The nanobody in this design run covered a surface of barstar, the RNAse (barnase) inhibitor from Deinococcus humi, where loops and helices brought exposed hydrophobic side chains together with charged ones. All structures and binding outcomes here were computational predictions, and none was measured.

Target sequence: MTARDKHLRFDLDARVMTTEKEFHSEIAGKMSFPSSYGGGMNALFDVLTDLAWFDFDSLEVNIQNSIFLLVDEPPELRRTLQEVLNDVSQYWSQPLELGEAWDHPAIEFKVTYAAYQLDLL

Starting nanobody: DVQLQESGGGSVQAGGSLTLSCTASGLSSSRNIFGWYRQAPGKERELIATITSRGSRIYKDSVQGRFIITRDNTGDNTKSTVTLQMNRLKPEDTAVYYCNTFDRETSKETWGQGTRVTVSS

Folding the sequences together gives this model.
């Protein structure tokens, strides 16, 4: 009767992520990315669509003080980051049923922006 | 260790101007984020202006174009002066104004004591 109901939540403070380099460093530490993670938006997508070191039924990344997120970067970079995170959410929302060990059901991967919400693109 | 001292509050007629000053001492580096918050009676404290260590400025929409935050880094990295120039003041700007700093290395916030601003119609 008890469903697998593991909900992981990670809180990231945008006040220490005002540049892209800082964002990659902070999320890698908080979400225990492999030590080979070098940053960059492609690597971010690959790592967040893998997450094999976690066991979860749903996951939330909550960006606190979000008005500060990448505020020291060109605005286009913040848009790019938001698009990558949306693409990650979309990946998990589709079940993967290939008969492989890495198959997964549809999983809610949710990114929330708390306090001083960023304007959506 | 970090101490903030605010000054410049007072009473002014609508349409007038005031300049608030925040003198910070005991800073561990020049990398702190500074902000001005305000709290009107019966309301929650709200962020109205902030300046990052790289000089990026963020304003609440209701003060955009009327308030100007500046940071004077004229020497000693353990000290800083942050000002808030408030122009075209309105009665709804009546509040206690607080200086805040966030130490990005320790994640420690420090608040000033507050300075009262009253705008009469």
């Amino acid at each position: 009767m008890t469903a697998r109901d593991k909900h992981l939540r990670f809180d990231l403070d945008a006040r220490v992520m005002t540049t892209e380099k800082e964002f990659h460093s902070e999320i890698a530490g908080k979400m225990s990315f492999p030590s080979s993670y070098g940053g960059g938006m492609n690597a971010l997508f690959d790592v967040l669509t893998d997450l094999a070191w976690f066991d979860f039924d749903s996951l939330e990344v909550n960006i606190q003080n979000s008005i500060f997120l990448l505020v020291d970067e060109p605005p286009e970079l913040r848009r790019t980051l938001q698009e990558v995170l949306n693409d990650v959410s979309q990946y998990w929302s589709q079940p993967l049923e290939l008969g492989e060990a890495w198959d997964h059901p549809a999983i809610e991967f949710k990114v929330t922006y708390a306090a001083y919400q960023l304007d959506l693109l | 260790d970090v101490q903030l001292q605010e000054s410049g509050g007072g009473s002014v007629q609508a349409g007038g101007s005031l300049t608030l000053s925040c003198t910070a001492s005991g800073l561990s580096s020049s990398r702190n984020i500074f902000g001005w918050y305000r709290q009107a009676p019966g309301k929650e404290r709200e962020l109205i202006a902030t300046i990052t260590s790289r000089g990026s400025r963020i304003y609440k929409d209701s003060v955009q174009g009327r308030f100007i935050i500046t940071r004077d880094n004229t020497g000693d990295n353990t000290k800083s002066t942050v000002t808030l120039q408030m122009n075209r003041l309105k009665p709804e700007d009546t509040a206690v104004y607080y200086c805040n700093t966030f130490d990005r290395e320790t994640s420690k916030e420090t608040w000033g004591q507050g300075t009262r601003v009253t705008v009469s119609s």

Residues were numbered sequentially along each chain, not by an antibody scheme. Every mutation was in the nanobody, and each variant was built on and compared with the incumbent, the best design up to that point.

The first variant, I58V, shortened a CDR2 residue that lay against barstar's I67, F68 and V71. The ranking was about the same, and the starting design stayed. Valine only grazed I67 and V71, but the nanobody's L47 now reached I67, perhaps compensating.

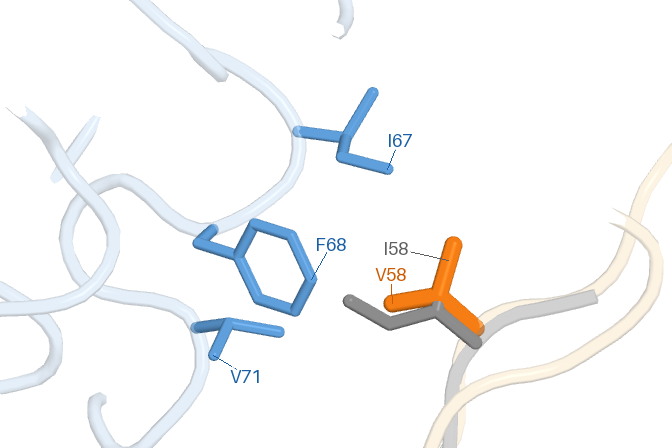
I58V beside target I67, F68 and V71, with the old side chain gray, the new one orange and target residues blue. In every panel, a dashed line is a polar contact in that particular model; only those that persist from model to model count as bonds in the text.

F102W enlarged a CDR3 ring that rested on the target's R15 and V16. It ranked level with the incumbent and was not kept. Tryptophan held both contacts, but R15 lost its backbone hydrogen bond with the nanobody's R104 and its salt bridge with the nanobody's E109.

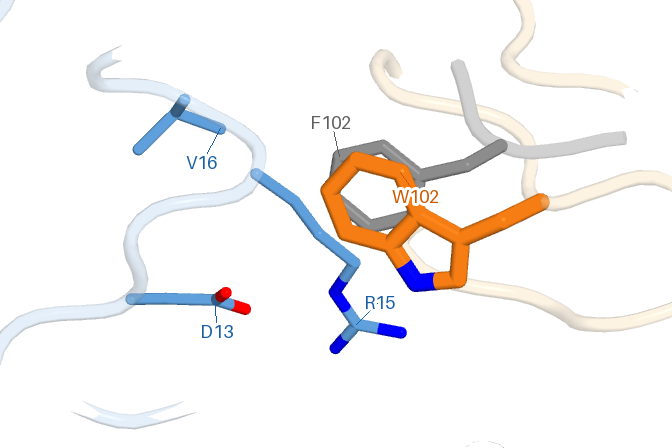
F102W with target D13, R15 and V16.

T50A trimmed a CDR2 threonine in contact with barstar's F68. This variant ranked better and became the incumbent. Alanine still touched F68, and framework residue L47 joined it. Removing the branched, partly polar side chain probably let the aromatic ring settle into a more hydrophobic site.

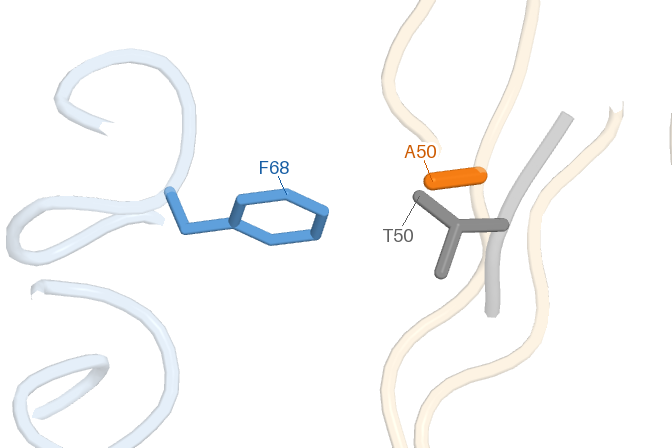
T50A with target F68.

R104Q replaced a CDR3 arginine that hydrogen-bonded to the backbone of target R15 and formed a salt bridge with target E22. The ranking improved, and the mutation was carried forward. Glutamine kept the hydrogen bond without the salt bridge. A shorter, neutral donor may have been easier to accommodate near the positively charged R15.

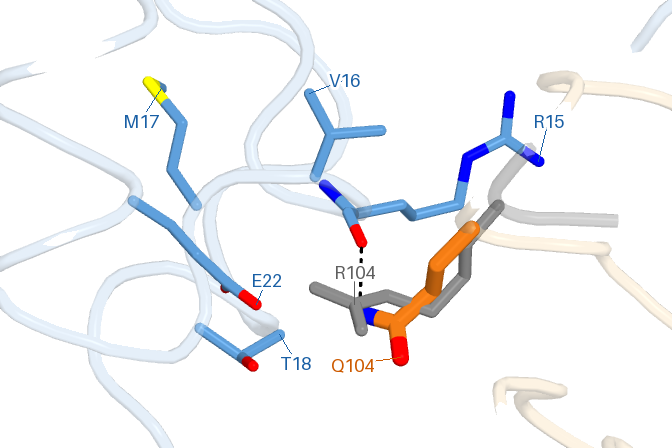
R104Q with target R15, V16, M17, T18 and E22.

In CDR1, I33F put a ring where isoleucine had touched barstar's R15 and F68. It ranked worse and was dropped. Phenylalanine kept those contacts and added target T18, while the nanobody's R54 gained salt bridges with E22 and D72. These gains did not explain the result, though the ring may have been too bulky.

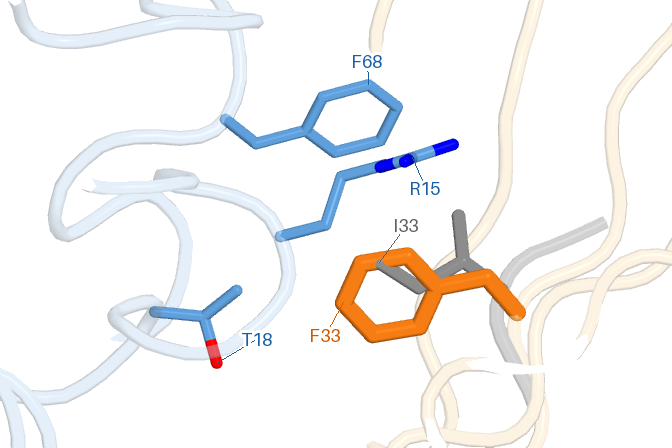
I33F with target R15, T18 and F68.

T52Y and I58F came together in CDR2, where T52 had hydrogen-bonded to target D72 and I58 had covered I67, F68 and V71. The pair ranked about even with the incumbent and was not adopted. The nanobody took a different pose: Y52 hydrogen-bonded to the backbone of barstar's S36 and G38 and lay against S36, Y37, A43, D46 and V47, while F58 met G38. The tie therefore said little about either ring at the original site.

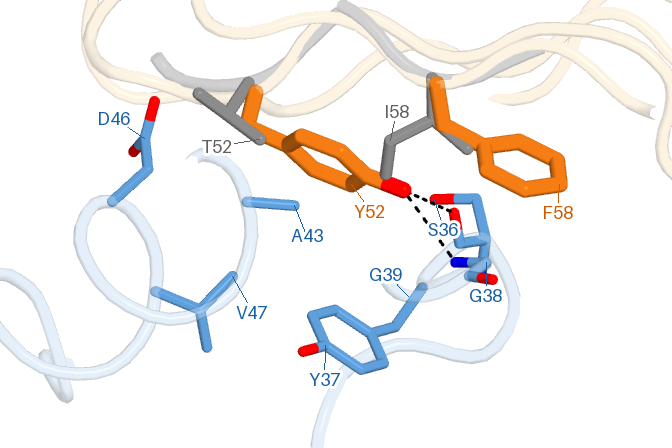
T52Y and I58F, with the old binder laid onto the new pose, beside target S36, Y37, G38, G39, A43, D46 and V47.

S56T added a methyl group to a CDR2 serine that touched target V71 and hydrogen-bonded to both its backbone and D72. The ranking did not shift, so serine remained. Threonine kept the V71 contact and the D72 bond, suggesting that the lost backbone bond was dispensable.

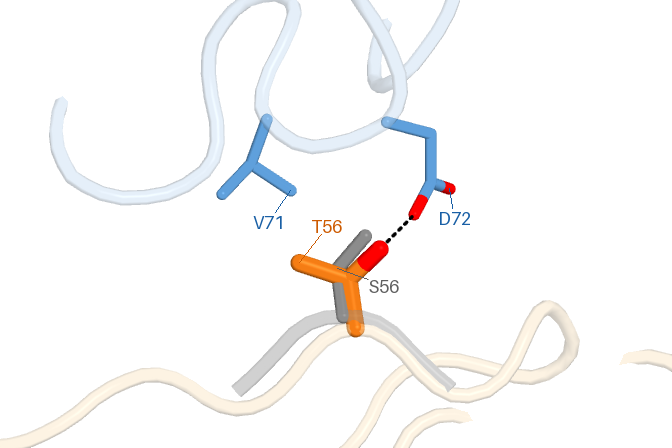
S56T with target V71 and D72.

Y59F removed the hydroxyl from a CDR2 residue that only brushed barstar's I67. It ranked much like the incumbent, which stayed. Phenylalanine was just as peripheral, so the hydroxyl probably contributed little.

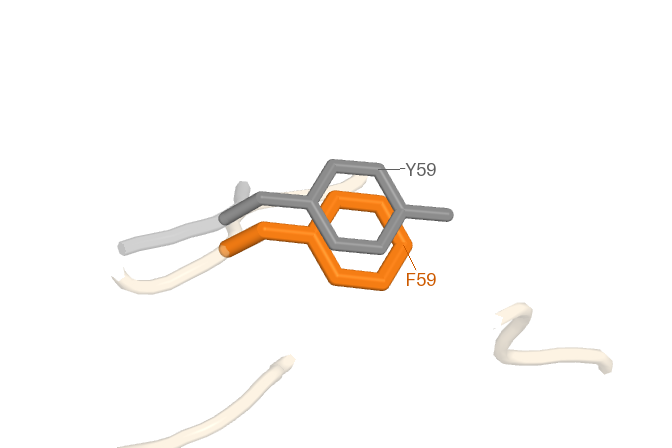
Y59F, with no target residue close enough to be drawn.

F102W was tried again, now alongside A50 and Q104, replacing the ring that lay on target R15 and V16. This time it ranked far worse and was discarded. Tryptophan touched R15 but lost V16. The earlier mutations may have changed how CDR3 sat, leaving less room for a larger ring.

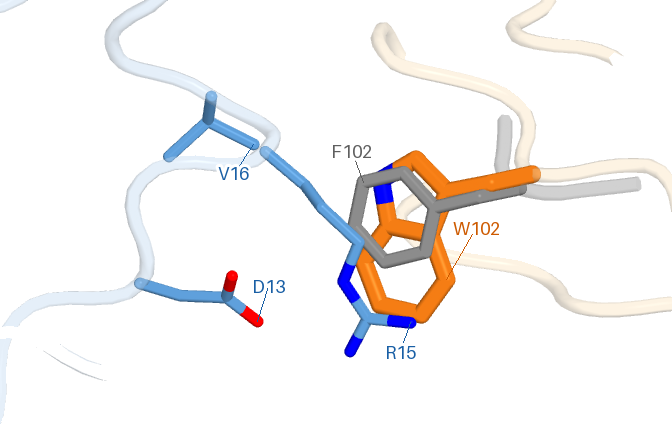
F102W with target D13, R15 and V16.

E105D and S107R changed two CDR3 residues: E105 had no consistent target contact, and S107 just reached barstar's V16. Together they ranked better, and both entered the incumbent. D105 also made no lasting contact, while R107 lay against V16 and formed a salt bridge with target E26, despite the like charge of target K30 nearby. Arginine's long chain and charged tip offered a plausible explanation, but neither mutation was tested alone.

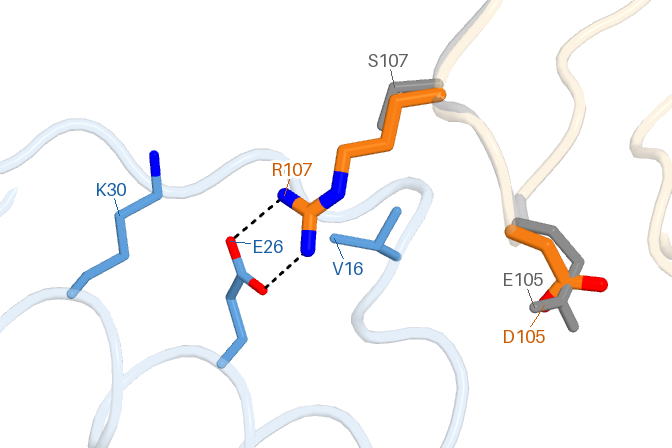
E105D and S107R with target V16, E26 and K30.

F102I exchanged the ring over target R15 and V16 for a branched aliphatic side chain. The variant ranked worse, and phenylalanine stayed. Isoleucine touched only R15. The nanobody's Y37 gained a contact with target Y116 and Q104 a hydrogen bond to target T18, but these apparently did not make up for losing V16.

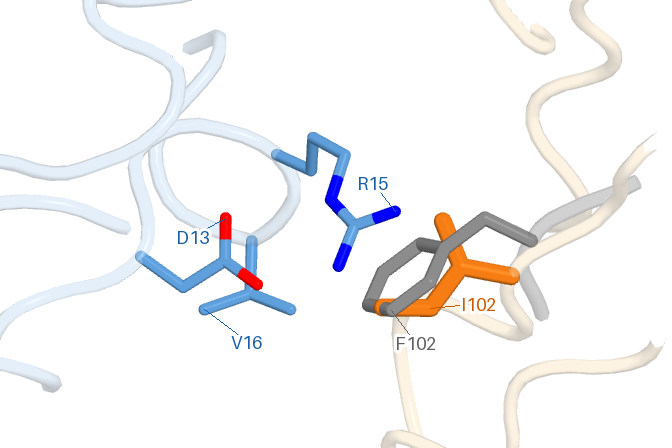
F102I with target D13, R15 and V16.

S56N placed an amide where serine had engaged barstar's V71 and D72. No real change in rank followed, and it was set aside. Asparagine bonded to D72 but left V71, and the nanobody's R54 lost contact with target T19. The D72 bond, shared by serine, threonine and asparagine, seemed sufficient here.

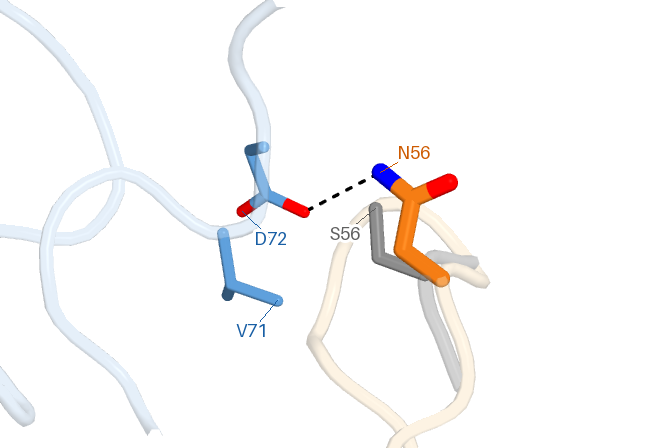
S56N with target V71 and D72.

I33E and T52L were combined, altering the CDR1 residue against target R15 and F68 and the CDR2 hydroxyl bonded to target D72. This variant ranked far below the incumbent and was dropped. E33 touched F68 without pairing with R15, and L52 met T18, F68 and V71 but could not hydrogen-bond to D72. The nanobody's R54 also lost T19, and S56 lost V71. A charge beside an aromatic ring and the missing hydroxyl were both plausible costs, and could not be separated.

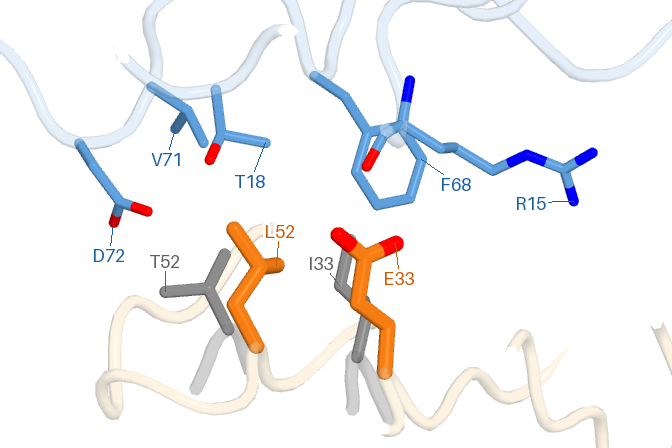
I33E and T52L with target R15, T18, F68, V71 and D72.

F102P put proline in place of the ring on barstar's R15 and V16. It ranked far worse, leaving the incumbent unchanged. Proline retained only R15, while the nanobody's Y37 and R45 reached target L118 and L47 reached I67. V16 contact was thus missing in every substitution at 102 that ranked worse, and proline may also have distorted the loop.

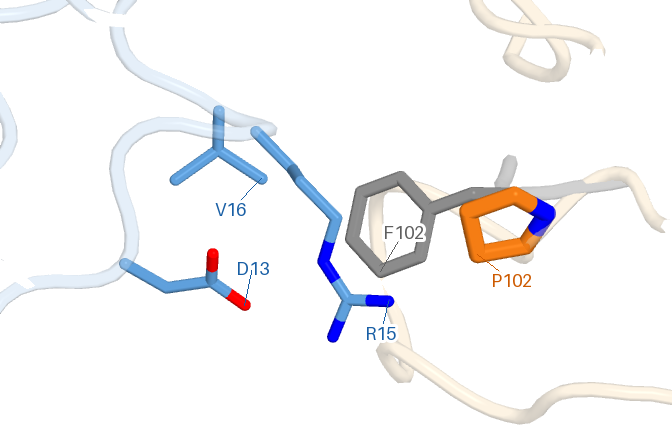
F102P with target D13, R15 and V16.

I58G removed the side chain covering target I67, F68 and V71. The ranking fell, and isoleucine was retained. Glycine scarcely reached I67, although the nanobody's L47 picked up that contact. Unlike valine, glycine probably left too much of the hydrophobic patch uncovered, and it may have loosened the backbone.

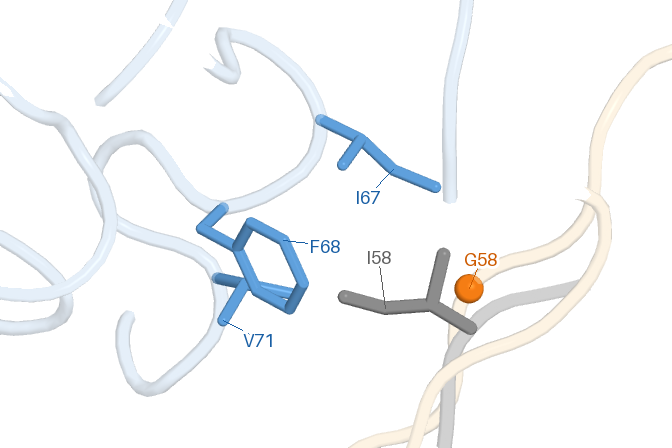
I58G with target I67, F68 and V71.

T52S and I58Q altered the threonine bonded to barstar's D72 and the isoleucine over I67, F68 and V71. The pair ranked worse and was not kept. S52 preserved the hydrogen bond but no longer packed against D72, and Q58 touched I67 and V71 without F68. The nanobody's L47 gained I67, while R54 lost T19. Either looser packing at 52 or a polar amide on the hydrophobic patch could have been responsible.

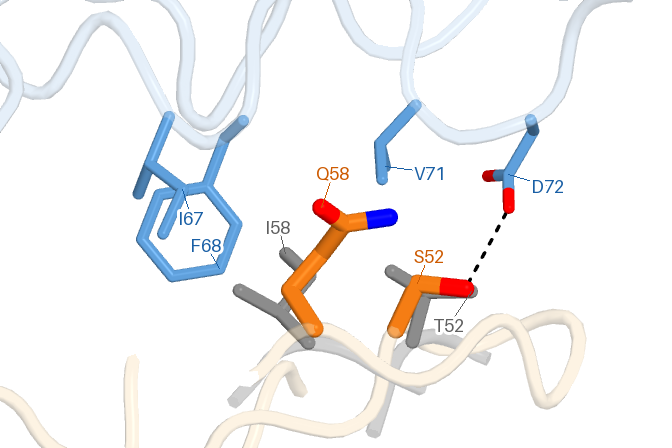
T52S and I58Q with target I67, F68, V71 and D72.

The best design overall carried T50A, R104Q, E105D and S107R. It ranked far better than the start, with a confidently predicted interface in which the nanobody's R31 formed a salt bridge with barstar's E22.

Final nanobody: DVQLQESGGGSVQAGGSLTLSCTASGLSSSRNIFGWYRQAPGKERELIAAITSRGSRIYKDSVQGRFIITRDNTGDNTKSTVTLQMNRLKPEDTAVYYCNTFDQDTRKETWGQGTRVTVSS

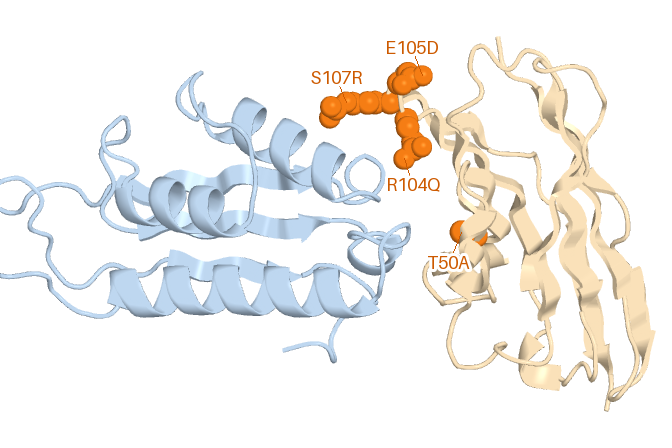
The whole final complex, with the target pale blue, the binder pale orange and side chains that differ from the start as orange spheres.

Around barstar's I67, F68 and V71, the predictions favored compact hydrophobic side chains: isoleucine at nanobody position 33, alanine at 50 and isoleucine at 58, where valine was tolerated in the starting design. At target D72 they favored keeping T52 and a small hydrogen-bond donor at 56. Over target R15 and V16 they favored phenylalanine at 102, with neutral glutamine at 104 bonding to the R15 backbone and E109 pairing with its charge. Arginine at 107, tested only with D105, extended the interface to target E26.

The predictions argued against phenylalanine at 33, glycine at 58 and replacements at 102 that gave up V16. They also disfavored the combinations that changed T52 while putting a charged or polar side chain at 33 or 58.